User: The target is the extradiol ring-cleavage dioxygenase LigAB LigA subunit domain-containing protein from Chloroflexota, and the binder is a minibinder of 92 residues.
Target sequence: MSHQALQAIIGMAIVDREFRQALLSSSEEAVAGFDLAPEEFQAVTAIKAETFEEFAGELHKWIVSTNGRGKRSPLVSPAKGLRYSFA
Starting binder sequence: SSKSYLKMIGEALGAAIYSYEKYLDKDKARKFASELGEEAINAETWEEFKEIFEKKVDEFIESMPDLSPEIKEKIYEAADLIIGWAEFIFNN

Predicted structure:
């Protein structure tokens, strides 16, 4: 299962202060425009965090626990494309 | 423990670079990421990694004197968020 939308949420929260604040205060409304699977939406909206660091940490733990079932995640996020460019 | 923090840092760095693509010198961004990777591989503790990361961010900003104060602030804020996120992972 790819988690492209979740990675996009984290990336947006890193670079957009207004989105970051909305994510922490009203996560359901903040992520409404992202193409989240039902389980991803539930994971995101269930996180109760006061800081971005906590939010991103909990979301990362959920992603890892889901992908740790022996399925590699196709990392189609912009971050992965950039990593290959460093070679 | 694991090398997962390096992957997480790389993903966050790429997302930040992608979002700032139109404001940043791409070749300098690639140099920053390459040098960070080369230096960070030898870090044995979180504190060593954090020191390297903060040094490289300062060097990255200094290499682009034409950046507006607004863009510099955004880059420092992103760096602080990435390091705080990684620290949270190590402590939990």
């Amino acid at each position: 299962m790819s988690h492209q939308a979740l990675q996009a949420i984290i990336g947006m929260a890193i670079v957009d202060r207004e989105f970051r604040q909305a994510l922490l205060s009203s996560s359901e409304e903040a992520v409404a425009g992202f193409d989240l699977a039902p389980e991803e939406f539930q994971a995101v909206t269930a996180i109760k965090a006061e800081t971005f660091e906590e939010f991103a940490g909990e979301l990362h733990k959920w992603i890892v626990s889901t992908n740790g079932r022996g399925k590699r995640s196709p990392l189609v996020s912009p971050a992965k494309g950039l990593r290959y460019s460093f070679a | 423990s694991s090398k997962s923090y390096l992957k997480m840092i790389g993903e966050a760095l790429g997302a930040a670079i992608y979002s700032y693509e139109k404001y940043l010198d791409k070749d300098k961004a690639r140099k920053f990421a390459s040098e960070l990777g080369e230096e960070a591989i030898n870090a044995e503790t979180w504190e060593e990694f954090k020191e390297i990361f903060e040094k490289k961010v300062d060097e990255f900003i200094e290499s682009m004197p034409d950046l507006s104060p607004e863009i510099k602030e955004k880059i420092y804020e992103a760096a602080d968020l990435i390091i705080g996120w990684a620290e949270f992972i190590f402590n939990n």
Every structure discussed here, and every verdict on binding, is a computer prediction and not a laboratory measurement. Take M8K + Y18L + Y20R first, all on the binder's helix 1. In the starting design M8 packs against the target's H60, Y20 against the target's V15, and Y18 has no lasting contact. How does the triple substitution do?

Advisor: It is a poorer predicted binder than the starting design, which stays as the working design. The model gives no reliable pose for the variant, so new contacts can't be read. A plausible reason is that M8K and Y20R put positive charge where uncharged side chains had packed, but three changes came together and none can be blamed alone.

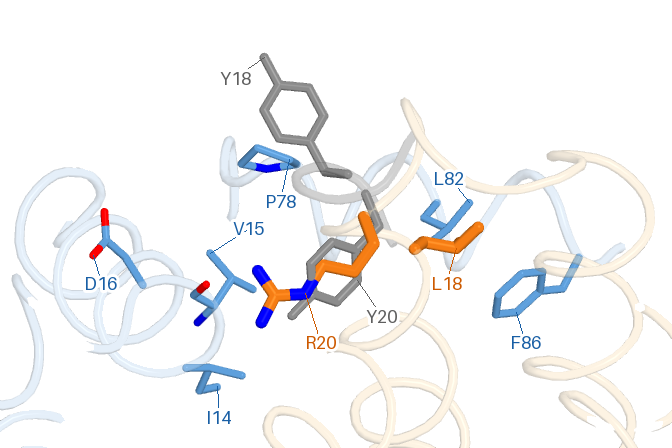
Y18L and Y20R from the triple substitution, modelled on the earlier design's pose, with the old side chains gray, the new ones orange and the target's residues, including V15 and F86, blue. In every panel, a dashed line is a polar contact in that particular model; the text goes by what most predictions agree on, which may be fewer bonds.

User: Now L81E, a single substitution on the binder's helix 4. L81 sits against the target's I14, R20 and F52. Does a negative charge work there, with an arginine so close?

Advisor: The predicted effect is negative, and L81 stays. The variant has no dependable pose, so whether E81 ever reaches the target's R20 is unknown. The likely problem is that a charged side chain replaces a greasy one beside I14 and F52, and a nearby arginine does not make up for that in the prediction.

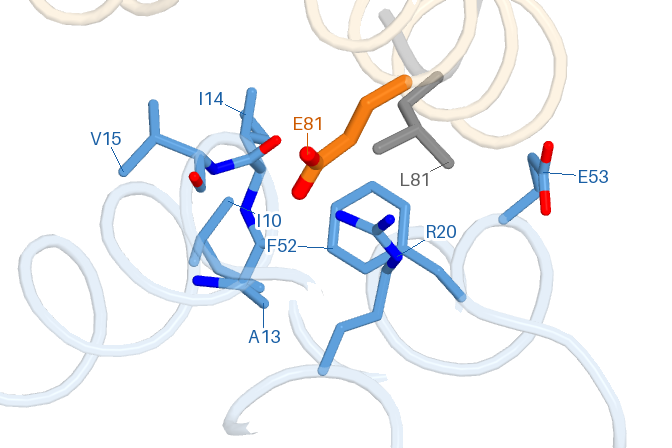
L81E modelled on the earlier design's pose, near the target's I14, R20 and F52.

User: What about R30M + E77D + D80Y? R30, on helix 2, packs on the target's F86. E77, on helix 4, forms a salt bridge with the target's R17 and R20. D80, also on helix 4, only grazes the target's E53.

Advisor: This design scores below the working design, so none of the three is kept. Again the predicted pose is too uncertain to show what the new residues touch. E77D keeps the negative charge but shortens the side chain, which may weaken its hold on the two arginines. That is only an inference, because R30M and D80Y changed at the same time.

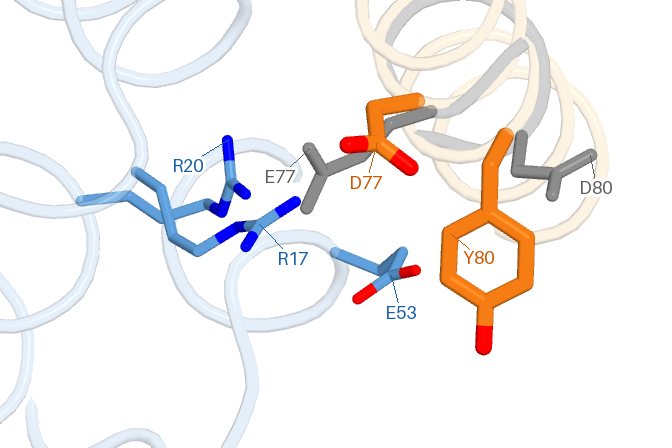
E77D and D80Y modelled on the earlier design's pose, near the target's R17, R20 and E53.

User: Next is A15Q, on helix 1. A15 makes only slight contact with the target's G11. Is there room for something longer?

Advisor: Yes, according to the model: there is a predicted gain, and A15Q is carried forward into the working design. Q15 now packs on G11, where the alanine only brushed it. The longer side chain probably covers more of the target's surface at this spot, while its polar end can still tolerate water.

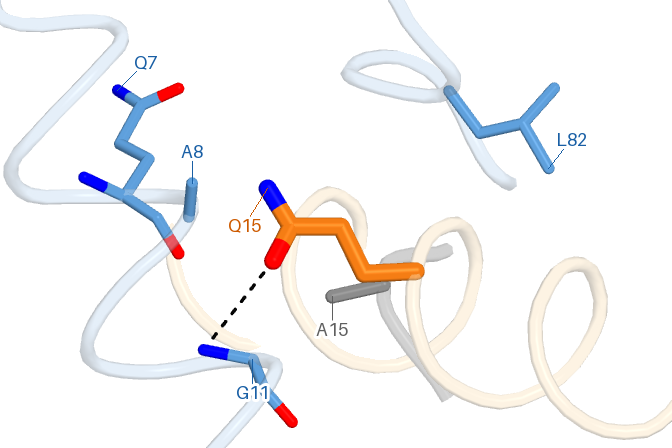
A15Q beside the target's Q7, A8 and G11.

User: With A15Q in place, consider L36M on helix 2. L36 packs against the target's F86. Methionine is also hydrophobic, so is it a fair swap?

Advisor: It is a poorer predicted binder, and L36 is retained. M36 has no lasting contact with the target, and the binder's pose shifts. Y5 now packs on the target's H60 and A16 on its I14, but Q15 lets go of G11. Losing the F86 contact may contribute, though with contacts both won and lost the cause is not clear-cut.

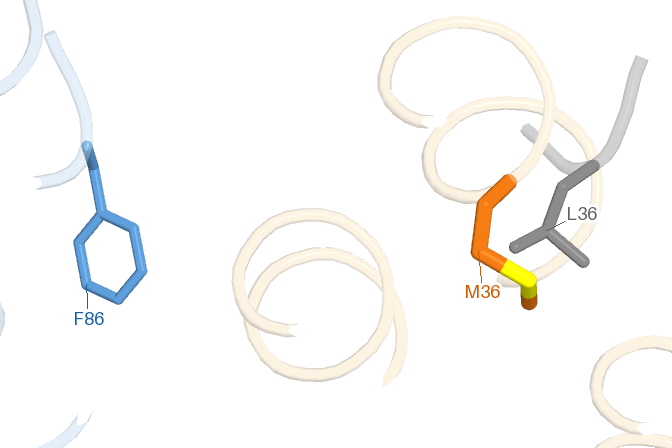
L36M near the target's F86.

User: Y18K returns to a helix 1 position from the first triple, this time alone. Y18 has no steady contact with the target. Can changing it matter?

Advisor: It scores above the working design, so K18 is carried forward alongside Q15. Yet K18 has no steady contact either, and no other contact changes. The contacts therefore leave this predicted gain unexplained. It shows only that the tyrosine is not needed here.

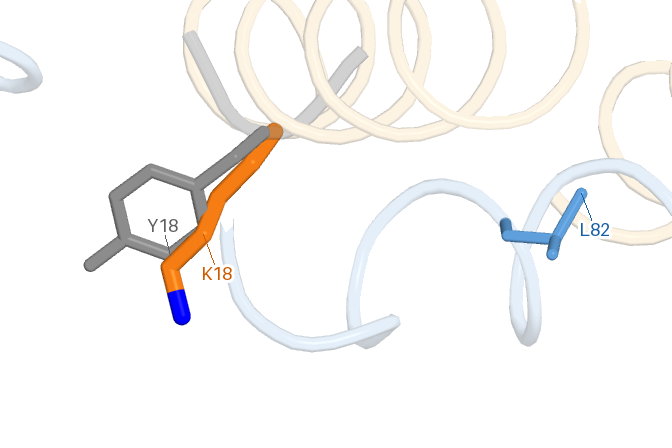
Y18K, with the target's L82 drawn nearby.

User: Try M8F on that design. M8, on helix 1, currently has no steady contact with the target. Would an aromatic ring find one?

Advisor: It finds several, and still there is a predicted loss, so M8 stays. F8 packs on the target's Q7, I10, H60 and I63. E11 gains a hydrogen bond to Q7 and packs on it, and A12 packs on I10. Against that, F88 loses its packing on E53. That one loss hardly accounts for the result, so the contacts don't explain it. A longer contact list is no guarantee of a better prediction.

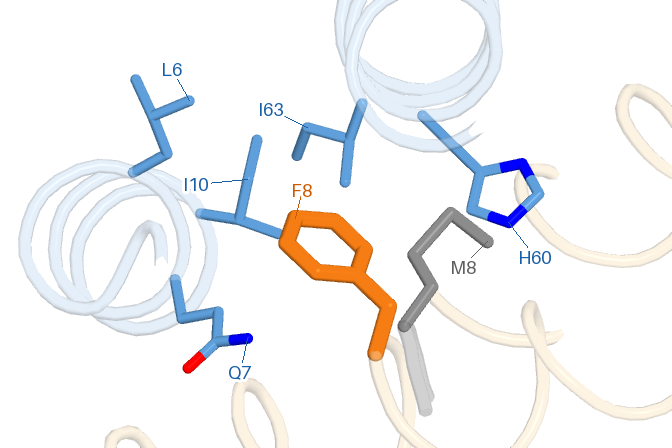
M8F near the target's Q7, I10, H60 and I63, with the old binder laid onto the new pose.

User: Now E11G + S19V + A78G. On helix 1, E11 skims the target's Q7 and S19 packs on its V15. On helix 4, A78 lightly touches the target's I14. What do the three do together?

Advisor: The predicted effect is positive, and all three join the working design. Contacts at the changed positions stay much as they were: G11 still skims Q7, V19 packs on V15, and G78 lightly touches I14. The pose shifts, however, so that Y5 packs on H60 and M8 on L6 and Q7, while F88 loses E53. Valine offers V15 a more hydrophobic partner than serine, which may help, but the trio can't be untangled.

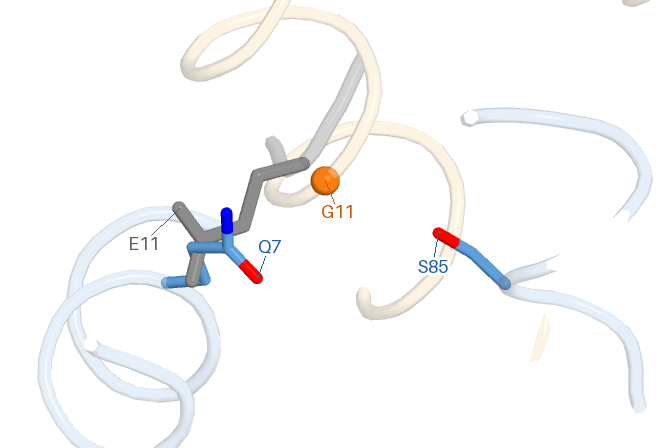
E11G from the triple substitution, near the target's Q7 and S85, with the old binder laid onto the new pose.

User: Next, R30K + I82L + W85F. R30 packs on the target's F86, and I82 on its I14. W85 packs on I10 and A56 and also makes a side-chain hydrogen bond to the backbone of A56. Each swap looks conservative. Is the design as mild as it looks?

Advisor: No, there is a large predicted loss, and all three are dropped. The model offers no trustworthy pose to compare. One candidate is W85F, since phenylalanine keeps an aromatic ring but has no group that can hydrogen-bond to A56. This trial alone can't separate it from R30K and I82L.

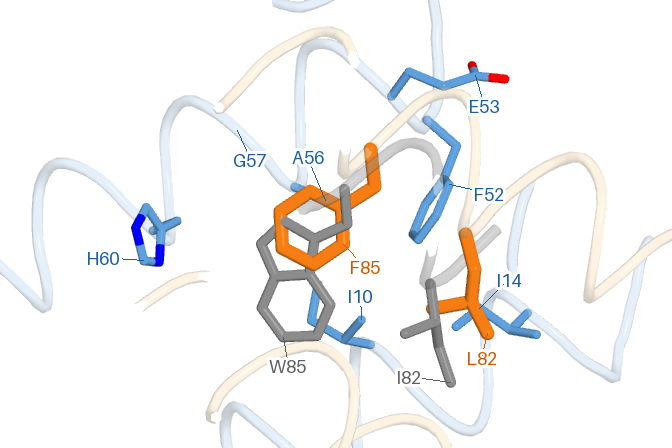
I82L and W85F near the target's I10, I14, F52 and A56.

User: L36F revisits helix 2. In the current working design, L36 no longer has a steady contact with the target. Does a larger, aromatic side chain change the outcome?

Advisor: Barely, if at all: the design is predicted to bind about as well as before, so L36 is kept. F36 makes no steady contact either. Elsewhere, W85 begins to pack on the target's F52, but that brings no clear predicted gain. With position 36 off the target in both models, a neutral result is reasonable.

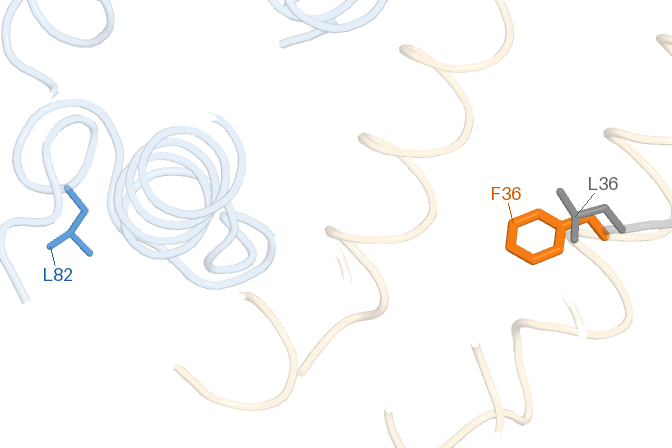
L36F, with the target's L82 drawn nearby.

User: How about I17H + V19Y + S34F? On helix 1, I17 packs on the target's F86 and V19 on its V15. S34, on helix 2, has no lasting contact.

Advisor: This design falls far below the working design in the predictions, and nothing is carried forward. No confident arrangement emerges, so the new contacts are unknown. I17H puts a more polar side chain where a hydrophobic one met F86, and V19Y puts a much bulkier one against V15. Either could hurt, but the trial doesn't say which does, or whether S34F matters.

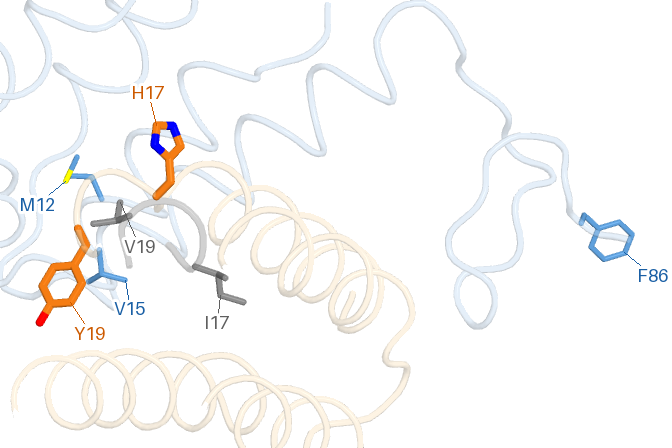
I17H and V19Y near the target's M12, V15 and F86.

User: A12S is a small change on helix 1, where A12 packs against the target's I10. Does adding a hydroxyl there cost anything?

Advisor: It is a better predicted binder, and S12 enters the working design. S12 still packs on I10, so the small side chain keeps its place, and W85 now also packs on the target's F52. That extra contact may help, but it also appeared with L36F, where the outcome was flat, so it is not a full explanation.

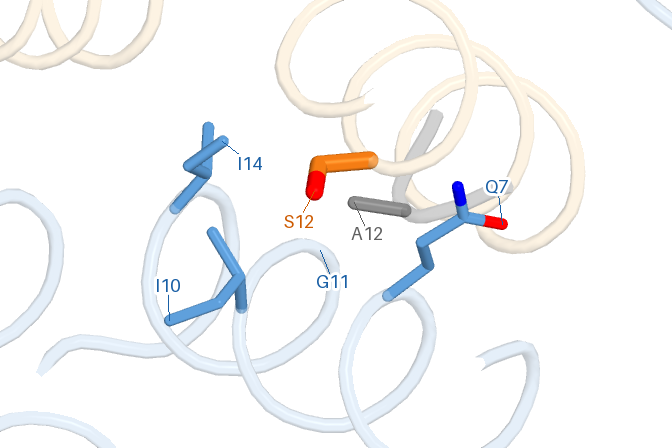
A12S near the target's Q7, I10, G11 and I14.

User: W85M now tests helix 4's tryptophan alone. W85 packs on the target's I10, F52 and A56, and its side chain hydrogen-bonds to the backbone of A56. Can a flexible hydrophobic residue stand in?

Advisor: Not in the model, which predicts a large loss, so W85 stays. M85 still packs on F52 and A56 but loses I10 and the hydrogen bond. The pose also shifts, and M8 loses its packing on L6, Q7 and I63. Methionine is hydrophobic, but it has neither the tryptophan's broad ring nor its hydrogen-bonding group, which probably explains much of the drop.

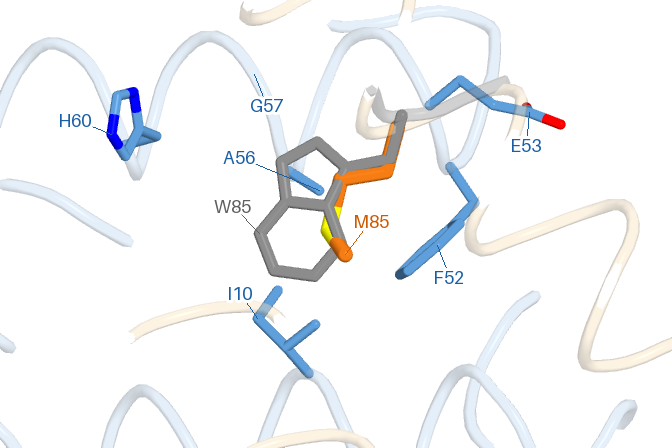
W85M near the target's I10, F52, A56 and H60.

User: Y20L goes back to helix 1, where Y20 packs on the target's V15. Does that position need an aromatic ring?

Advisor: Apparently not. The prediction hardly moves, and Y20 is kept only because L20 offers no clear advantage. L20 also packs on V15, and V19 adds a contact with the target's M12. One hydrophobic side chain seems able to replace another here.

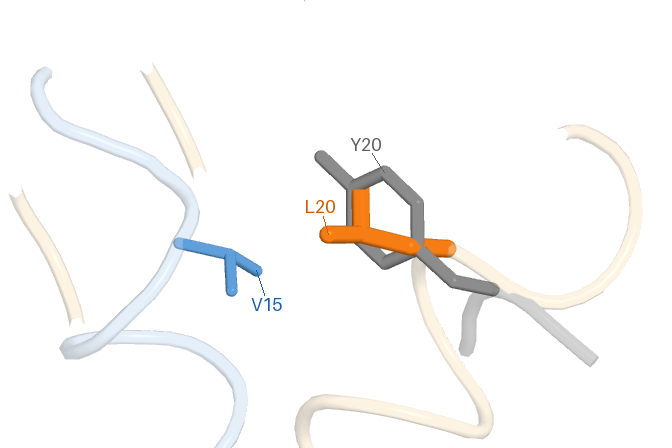
Y20L beside the target's V15.

User: L81I is gentler than the earlier L81E. L81 still packs on the target's I14, R20 and F52, and isoleucine has the same size and a similar greasy character. Is that enough?

Advisor: No, this design scores far below the working design, and L81 is retained. I81 touches the same three target residues, and F88 even gains E53. But M8 loses L6, and W85 loses F52. Since size and polarity match, the different branching of the side chain may disturb the fit, though the contacts explain only part of so large a predicted loss.

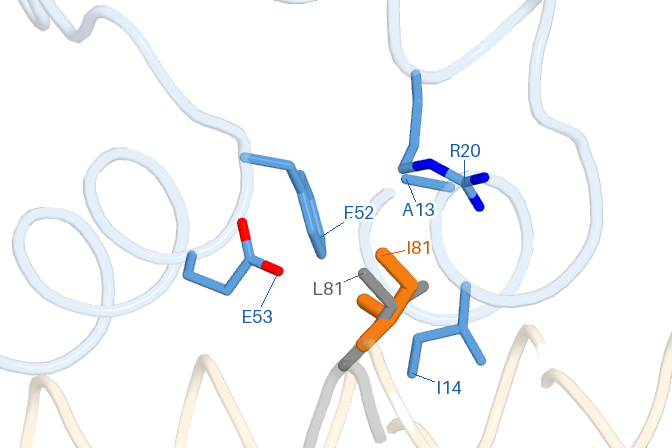
L81I near the target's I14, R20 and F52.

User: Y5T is near the start of helix 1. Y5 packs on the target's H60 and also hydrogen-bonds to it through its own backbone. What happens with a small side chain?

Advisor: A large predicted loss follows, so Y5 stays. T5 only grazes H60, and the backbone hydrogen bond is gone. The pose shifts, S4 loses its own hydrogen bond to H60, and W85 loses F52. Threonine has no aromatic ring to lay against the histidine, which probably loosens this end of the helix.

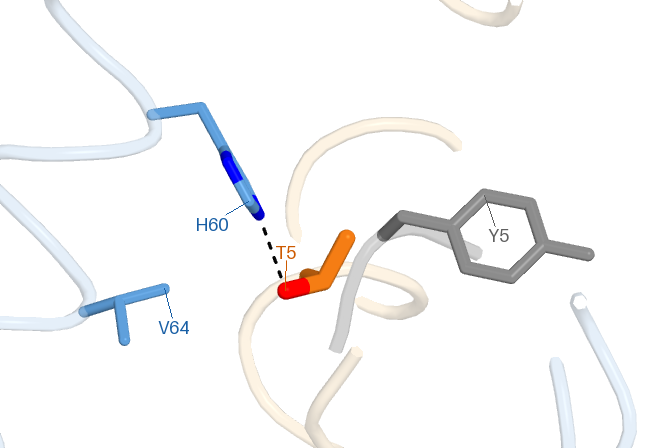
Y5T near the target's H60 and V64, with the old binder laid onto the new pose.

User: And K7E + L36F + L81K? K7, on helix 1, packs on the target's L75, L36 packs on its F86, and L81 on I14, R20 and F52.

Advisor: It is a far poorer predicted binder, and none of the three is kept. The model settles on no clear pose. L36F was neutral alone in an earlier working design, so suspicion falls on the other two. L81K brings a positive charge next to the target's R20, which should be unfavorable, but K7E was never tried alone and may share the blame.

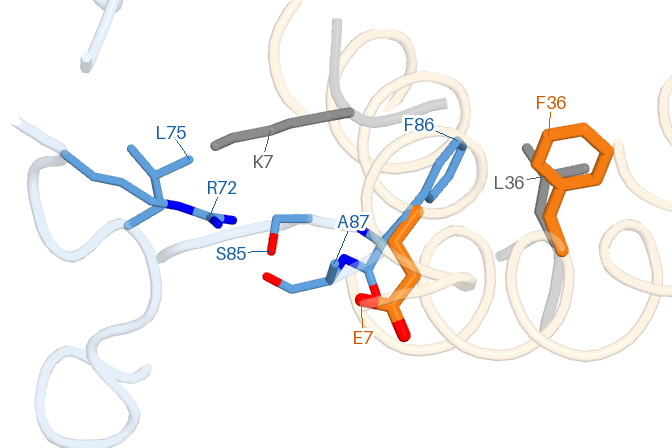
K7E and L36F modelled on the earlier design's pose, near the target's L75 and F86.

User: Which design is best overall, then, and what does this target want from a binder?

Advisor: The best is the design reached with A12S, which also carries A15Q, Y18K, E11G, S19V and A78G. It is predicted to bind far better than the starting design.
Final binder sequence: SSKSYLKMIGGSLGQAIKVYEKYLDKDKARKFASELGEEAINAETWEEFKEIFEKKVDEFIESMPDLSPEIKEKIYEGADLIIGWAEFIFNN

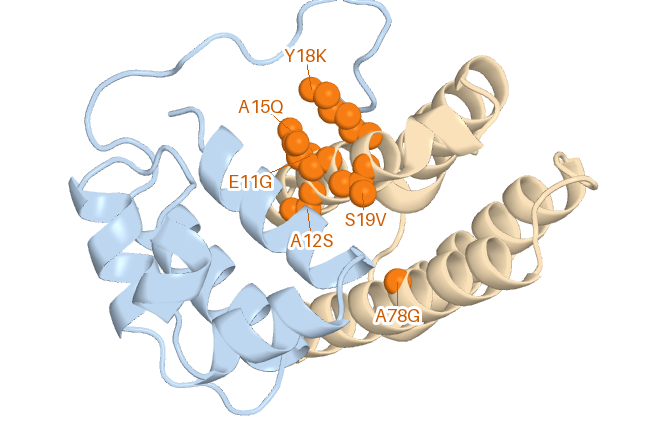
The whole final complex, with the target pale blue, the binder pale orange and the side chains that differ from the start shown as orange spheres.

The predictions favor a binder that lays helices 1 and 4 along the target's I10, I14, V15, F52, A56 and H60, with helix 2 reaching F86. On helix 4, keep W85: methionine alone was far worse, and phenylalanine was too, though in a group. Position 81 favors leucine itself, since glutamate and even isoleucine fared worse alone. E77 pairs with the target's R20, so a negative charge makes sense there, but its only test was in a group.

On helix 1, position 5 favors an aromatic side chain over threonine against H60. Position 20 accepts tyrosine or leucine against V15; arginine failed only in company. V19 suits the same patch, though its benefit was never isolated. Small serine at 12 and longer, polar glutamine at 15 are each favored, as is lysine at 18, for reasons the contacts don't show. At position 8, phenylalanine made more contacts and still did worse than methionine. On helix 2, position 36 favors leucine over methionine and tolerates phenylalanine.

Above all, avoid putting charge into the greasy patch around I14 and F52, and don't assume that a similar side chain, or a longer list of contacts, will be predicted to bind better.